# Nanobody designs against the flagellar protein FlbD

Target, bacterial FlbD: MIPLTRLNGSEVWVNALLIESVEASPDTVVTLSTGRKLVVRETVGEIADRVTDYYRSIGLVRGIRGHRREGGSRDE

Starting nanobody binder, numbered sequentially along the chain: QVKLEESGGGSVQAGGSLRLSCAASGHLSNLAIMGWFRQVPGKEREGVARIFRLAGIIWYADSVRDRFTISQDNAKNTVYLQMNSLKLEDTAIYYCTLSRYVRGRSNPEPLVWGQGTQVTVSS

Predicted starting complex, target first:
């Protein structure tokens, strides 16, 4: 789960694995695989950081050295 | 060593549409950002659209928002730029680009550039 902020300032926790796309239009719109759309205050770049951090924490993307890996990033 | 090959450029009348394709050869990380820059002669290259492969995270330049759509086919390591409602000012060389995600940066500099494909919009 990652925290996001609606335009009204309320917090929403989103399952990052359900995010299908994110784009600014002109506010940031997060589209979930369920078809739900959220308009949030975070920039596209902030969401990219949070999504990547989450994927690394659960082992879906190679982490910084010493994190879970398959085939490689740990050894450096 | 990722190589990028653009296709789909050409000439079109104003108001028309073109679809650019860019295929990446070689290994492509899930942290790759692919996209498009363009260069009008005599001007600097400018970013047009980019997509971060992870979670389909997309950025557009304001000048093309709502007219251009970037998409990806990860099975083919290919990105597409659908260009609709083309204007004379969209005439440029369009370069496919590859960059790598960097934490804290929304637009990291491209590491790889394609050879470019000409798009010409006429009245």
């Amino acid at each position: 789960m990652i925290p996001l902020t609606r335009l009204n300032g309320s917090e929403v926790w989103v399952n990052a694995l359900l995010i299908e796309s994110v784009e600014a239009s002109p506010d940031t719109v997060v589209t979930l695989s369920t078809g739900r759309k959220l308009v949030v205050r975070e920039t596209v770049g902030e969401i990219a950081d949070r999504v990547t951090d989450y994927y690394r924490s659960i082992g879906l993307v190679r982490g910084i050295r010493g994190h879970r890996r398959e085939g490689g990033s740990r050894d450096e | 060593q990722v190589k990028l090959e653009e296709s789909g450029g050409g000439s079109v009348q104003a108001g028309g549409s073109l679809r650019l394709s860019c295929a990446a050869s070689g290994h492509l990380s899930n942290l790759a950002i692919m996209g498009w820059f363009r260069q009008v002669p005599g001007k600097e290259r400018e970013g047009v659209a980019r997509i971060f492969r992870l979670a389909g995270i997309i950025w557009y330049a304001d000048s093309v928002r709502d007219r251009f759509t970037i998409s990806q086919d990860n099975a083919k390591n290919t990105v597409y730029l659908q260009m609709n409602s083309l204007k004379l000012e969209d005439t440029a060389i369009y370069y496919c680009t590859l960059s790598r995600y960097v934490r804290g940066r929304s637009n990291p500099e491209p590491l790889v550039w394609g050879q470019g494909t000409q798009v010409t919009v006429s009245s």

All structures and effects described here come from computation, and none has been checked by experiment.

## I58E and S106L

The predicted effect of the binder edits I58E and S106L is negative. In the starting sequence, I58 of CDR2 forms a backbone hydrogen bond with target V22 and rests against target E23, while S106 of CDR3 has no lasting contact. The variant cannot be placed reliably. Repulsion between E58 and the acidic E23 is a plausible cause, although L106 may contribute.

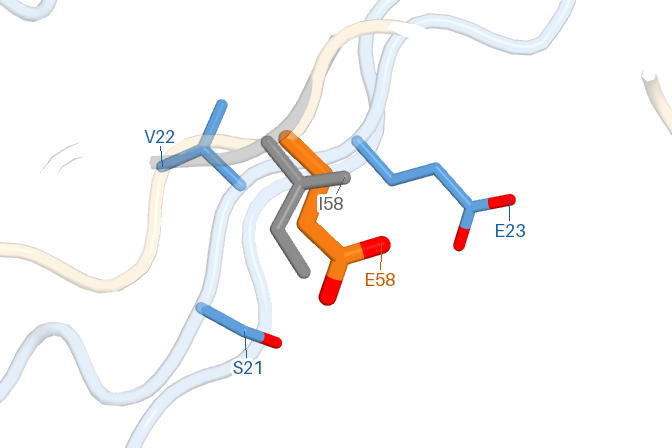
I58E near target S21, V22 and E23, with the old side chain in gray, the new one in orange and target residues in blue. Here and below, any dashes link polar atoms that lie close in one sampled model; the description keeps to bonds found in a majority of the models.

## L54F and S106P

Together, L54F and S106P are predicted to be severely damaging. Binder L54, in CDR2, lies against V51, T52 and Y55 of a target helix, and the edited binder has no well-defined position. Phenylalanine may fit this patch poorly, or proline may restrict the CDR3 backbone.

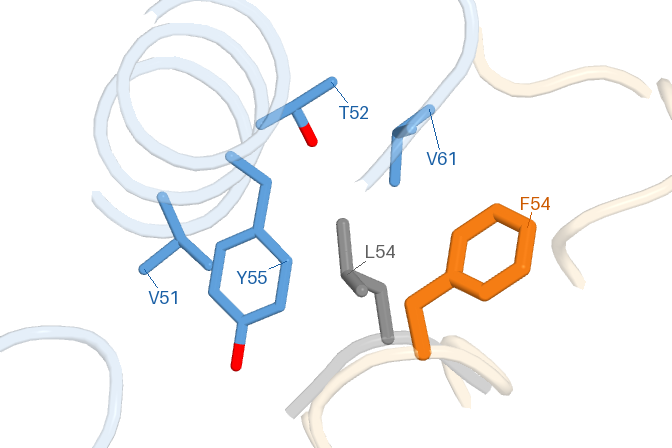
L54F overlaid on the earlier pose, with target V51, T52, Y55 and V61.

## I58K and V102T

The pair I58K and V102T is predicted to be advantageous. K58 keeps the backbone bond to target V22 and the contact with E23, and binder A55 now touches target V51. CDR3 position 102 makes no consistent contact before or after. A positive charge beside E23 could explain the gain, although no salt bridge is seen and T102 may help indirectly. Both edits enter the parent sequence, the leading design on which further edits are made.

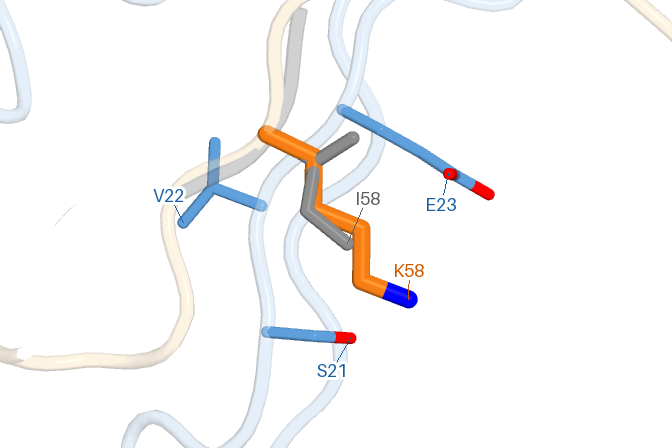
I58K beside target S21, V22 and E23.

## F52Y and R103G

For F52Y with R103G, the predicted effect is strongly negative. In the parent sequence, F52 of CDR2 covers target A48, while R103 of CDR3 touches target D49 and forms a salt bridge with D53. The variant's placement is uncertain. Glycine cannot supply that charge pair, and tyrosine brings a hydroxyl toward a nonpolar contact, so either edit could be responsible.

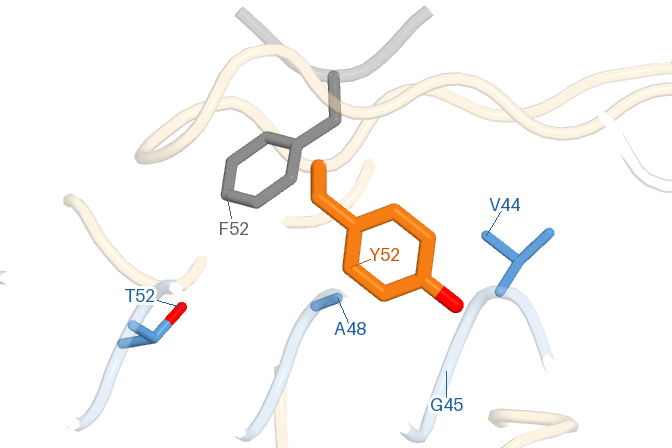
F52Y with target V44, G45, A48 and T52.

## L31Y and S106P

Combining L31Y with S106P is predicted to be highly damaging. Binder L31, in CDR1, makes a hydrophobic contact with target V61, and no dependable arrangement emerges after the edits. Tyrosine may be too bulky here. However, both designs containing P106 fare very poorly, so a distorted CDR3 is also a reasonable explanation.

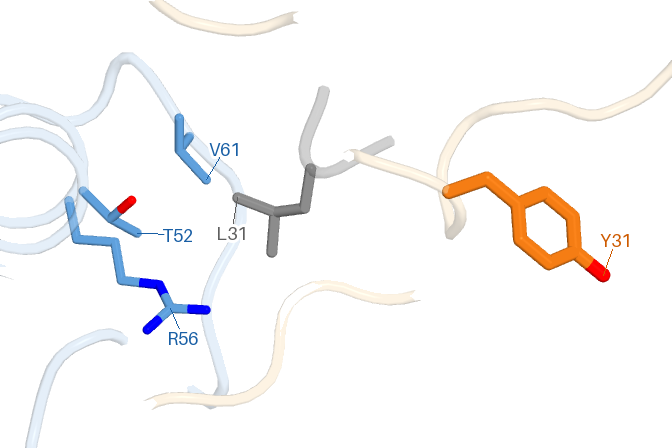
L31Y superposed on the earlier pose, near target T52, R56 and V61.

## K58I and Y101R

K58I and Y101R have a large negative predicted effect. Y101 in the binder's CDR3 lies across target A48, D49 and T52 and hydrogen bonds to D49. Arginine could in principle pair with D49, but it lacks the aromatic ring, and the model cannot settle on a complex. The reversal at position 58 also removes the positive charge near target E23.

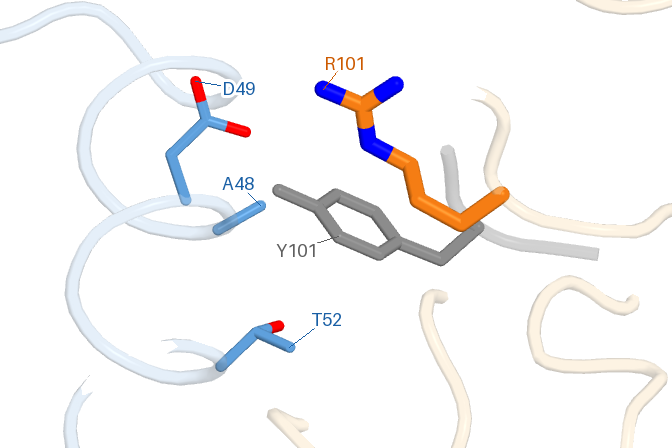
Y101R laid onto the earlier pose, with target A48, D49 and T52.

## W59M and R103N

The design carrying W59M and R103N is predicted to be very damaging to the interaction. W59 of CDR2 touches target V44 in the parent sequence, and methionine offers a smaller, more flexible surface. Asparagine is too short and neutral to reproduce the R103 salt bridge with target D53. With the variant's orientation unresolved, these possible losses cannot be separated.

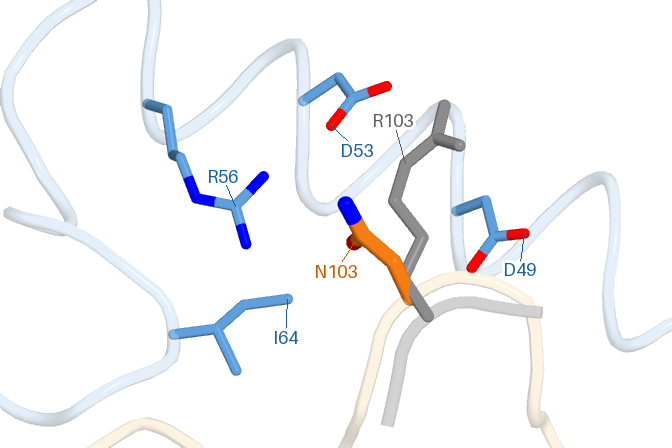
R103N with target D49, D53, R56 and I64.

## G56A and G104S

With G56A and G104S, the predicted effect is sharply negative. Both binder glycines interact through their backbones: G56 in CDR2 bonds to the backbone of target V22, and G104 in CDR3 bonds to target D49. The variant yields no trustworthy complex. Glycine permits close approach and unusual backbone angles, which even a small side chain may prevent.

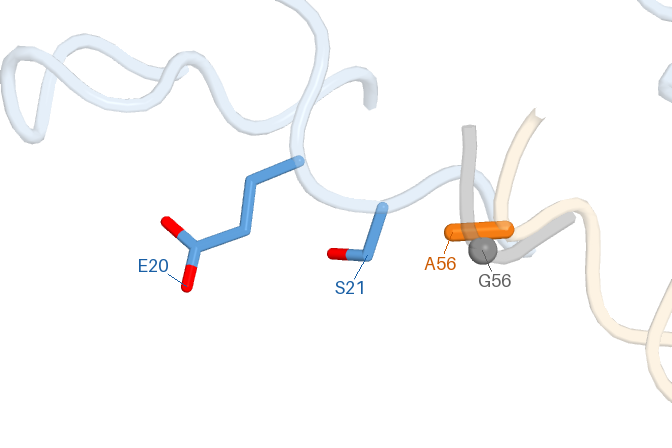
G56A overlaid on the earlier pose, beside target E20 and S21.

## A55G and K58I

Making A55G alongside K58I is predicted to be damaging. A55 of CDR2 contacts target I19 and V51 and shares a backbone hydrogen bond with S21, whereas G55 here only grazes this region. I58 retains the V22 bond and the E23 contact. The setback could reflect looser contact at position 55, the loss of charge at position 58, or both.

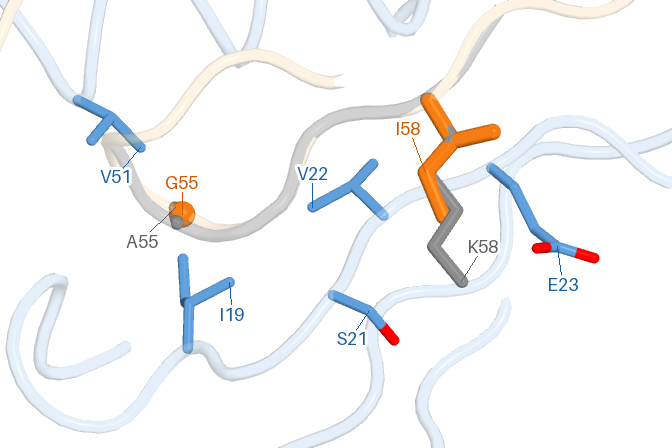
A55G and K58I with target I19, S21, V22, E23 and V51.

## I33V and A55G

When A55G is paired with I33V, the predicted effect is positive. G55 gives up the alanine contacts with target I19 and V51 but keeps the backbone bond to S21, and binder R103 gains close contact with target D53. CDR1 position 33 has no persistent target contact as either residue, so any contribution is probably indirect. The contrast with the previous design suggests that glycine is acceptable at 55 and that K58I was the liability. I33V and A55G join the parent sequence.

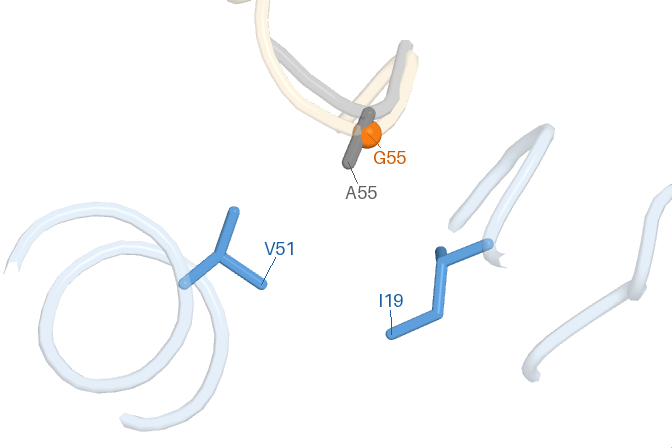
A55G near target I19 and V51.

## R53V and K58I

A strongly negative effect is predicted for R53V with K58I. CDR2 position 53 does not engage the target consistently in either form. I58 keeps its backbone bond to target V22 but loses E23. Elsewhere, binder F52 loses target A48, G55 loses its bond to S21, and I57 loses V44. These scattered losses suggest that CDR2 shifts, perhaps because R53 helps support its shape or because K58 helps position it.

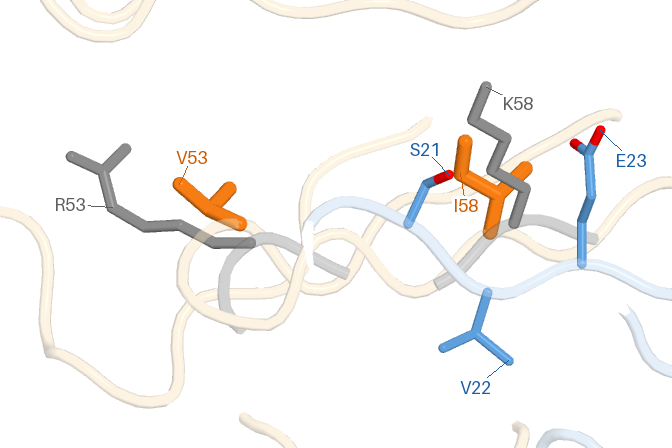
K58I and R53V, with target S21, V22 and E23.

## L54N and G55A

L54N together with G55A is predicted to be severely damaging. In the parent sequence, L54 meets target V51 and Y55, and G55 bonds to the S21 backbone. The edited binder is not convincingly placed. Since alanine at 55 formed that same bond in an earlier parent sequence, the likelier cause is polar asparagine facing a hydrophobic patch.

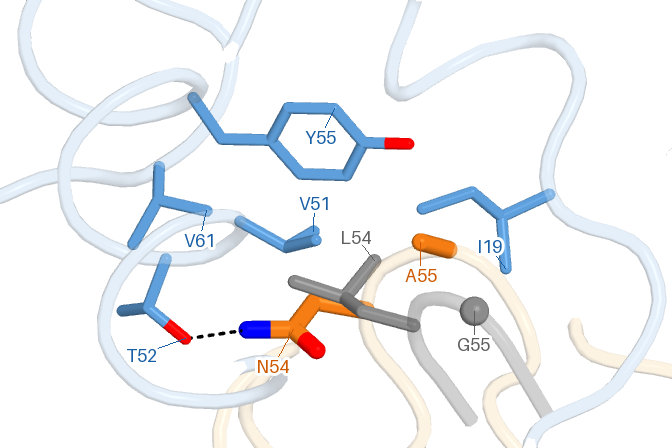
G55A and L54N with target I19, V51, T52, Y55 and V61.

## F52V and Y101E

The predicted effect of F52V and Y101E is large and negative. Binder F52 and Y101 both touch target A48, and Y101 also contacts and hydrogen bonds to D49. No clear binding mode remains. Valine may be too short to reach A48, while glutamate would place a negative charge beside the acidic D49.

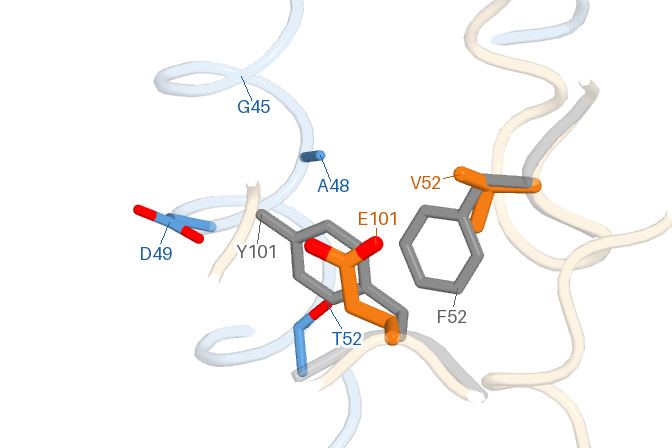
Y101E and F52V superposed on the earlier pose, with target G45, A48, D49 and T52.

## G56A and Y101F

The edits G56A and Y101F are predicted to be highly damaging. Phenylalanine preserves the ring that lies against target A48 and D49 but lacks the hydroxyl for hydrogen bonding. Alanine may disturb the backbone pairing of binder position 56 with target V22. The resulting complex is poorly defined, and the shared G56A edit prevents assigning the loss to the hydroxyl.

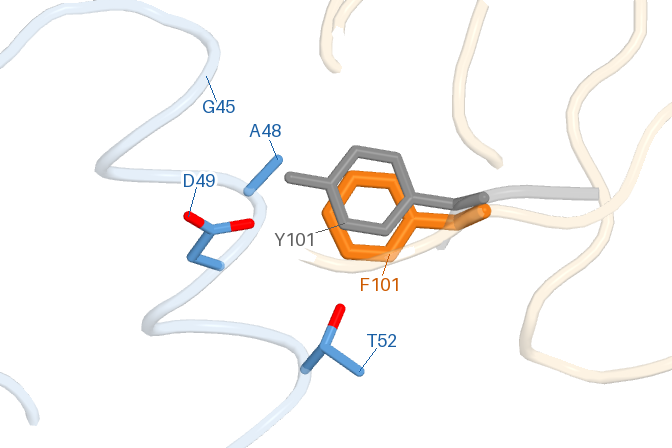
Y101F with target G45, A48, D49 and T52.

## K58I and N107D

For K58I with N107D, the prediction is a strongly negative effect. K58 bonds to target V22 and touches E23, whereas N107 of CDR3 has no regular contact. The variant's position is undetermined. Both edits make the binder more negative, which may suit this acidic site poorly. Every design restoring I58 falls behind its parent sequence, though always with a second edit.

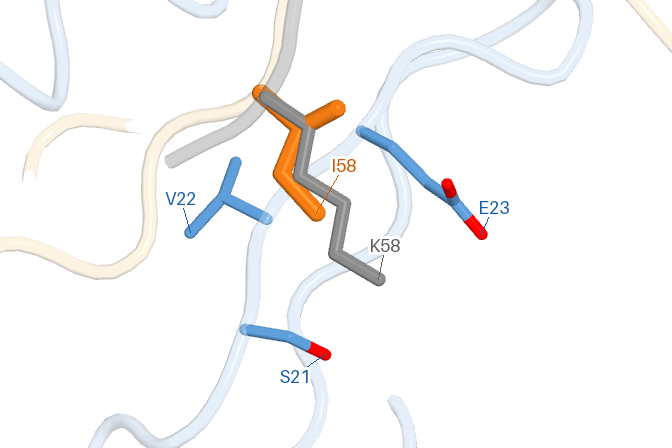
K58I laid onto the earlier pose, beside target S21, V22 and E23.

## G56A and Y101M

Pairing G56A with Y101M is predicted to be very damaging. Methionine offers neither the ring nor the hydroxyl that Y101 presents to target A48 and D49, and the model again finds no reliable fit. Alanine at binder position 56 accompanies a large loss each time it appears, consistent with a need for glycine against the target strand at V22.

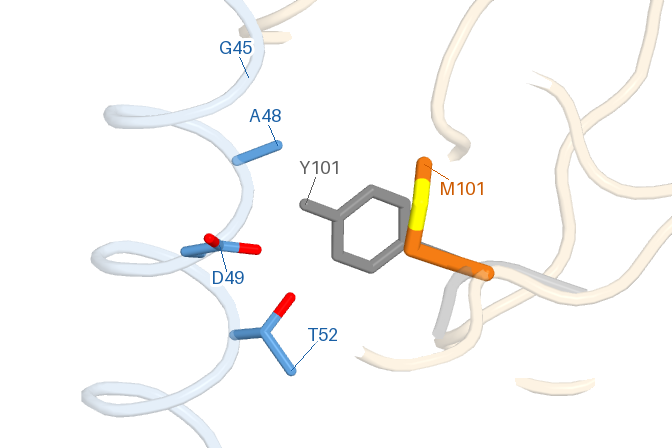
Y101M overlaid on the earlier pose, with target G45, A48, D49 and T52.

## F52L and R105S

The predicted effect of F52L and R105S is positive. L52 maintains the contact with target A48, and CDR3 position 105 has no sustained contact as arginine or serine. Binder N30 now reaches target Y55, and L31 and L54 both pick up T52. Leucine may let the loops settle closer to the helix while still reaching A48, although S105 could share the credit. Both edits are retained.

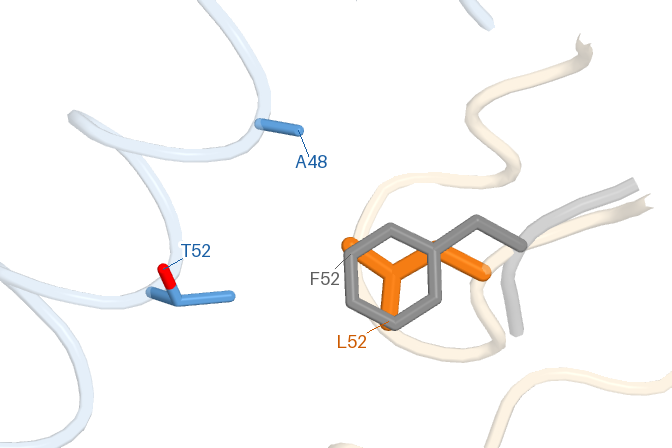
F52L beside target A48 and T52.

## Final design and target preferences

The best design overall carries I33V, F52L, A55G, I58K, V102T and R105S. It is predicted to be much better than the starting nanobody, with moderate confidence in the modelled interface.

Final sequence: QVKLEESGGGSVQAGGSLRLSCAASGHLSNLAVMGWFRQVPGKEREGVARILRLGGIKWYADSVRDRFTISQDNAKNTVYLQMNSLKLEDTAIYYCTLSRYTRGSSNPEPLVWGQGTQVTVSS

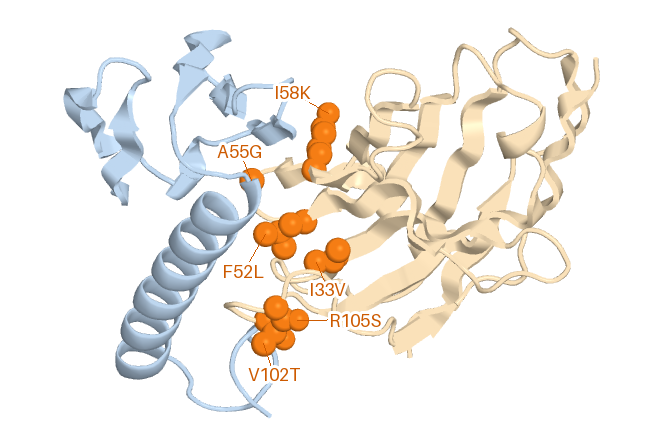
The final complex, with the target in pale blue, the binder in pale orange and side chains that differ from the start as orange spheres.

The predictions favor a CDR2 that pairs its backbone with the target strand, through G55 to S21 and through G56 and K58 to V22. They favor keeping glycine at 56 and lysine at 58, beside target E23, while position 55 accommodates glycine or alanine.

On the target helix, the favored contacts are largely hydrophobic. Binder L52 covers A48, L54 meets V51, T52 and Y55, I57 spans strand and helix from V22 to V44, I47, A48 and V51, and W59 touches V44 and A48. In CDR1, N30 and L31 add contacts with Y55 and T52. The helix's acidic residues call for polar partners in CDR3: the Y101 hydroxyl and G104 backbone for D49, and the long, positive R103 side chain for D53.

The predictions argue against acidic residues at binder positions 58 and 101, other replacements of Y101 or R103, side chains at 56 and 104, and proline at 106. They also favor leucine over phenylalanine or asparagine at 54, and over tyrosine or valine at 52. Because every design changes two positions, each single-residue preference remains an inference.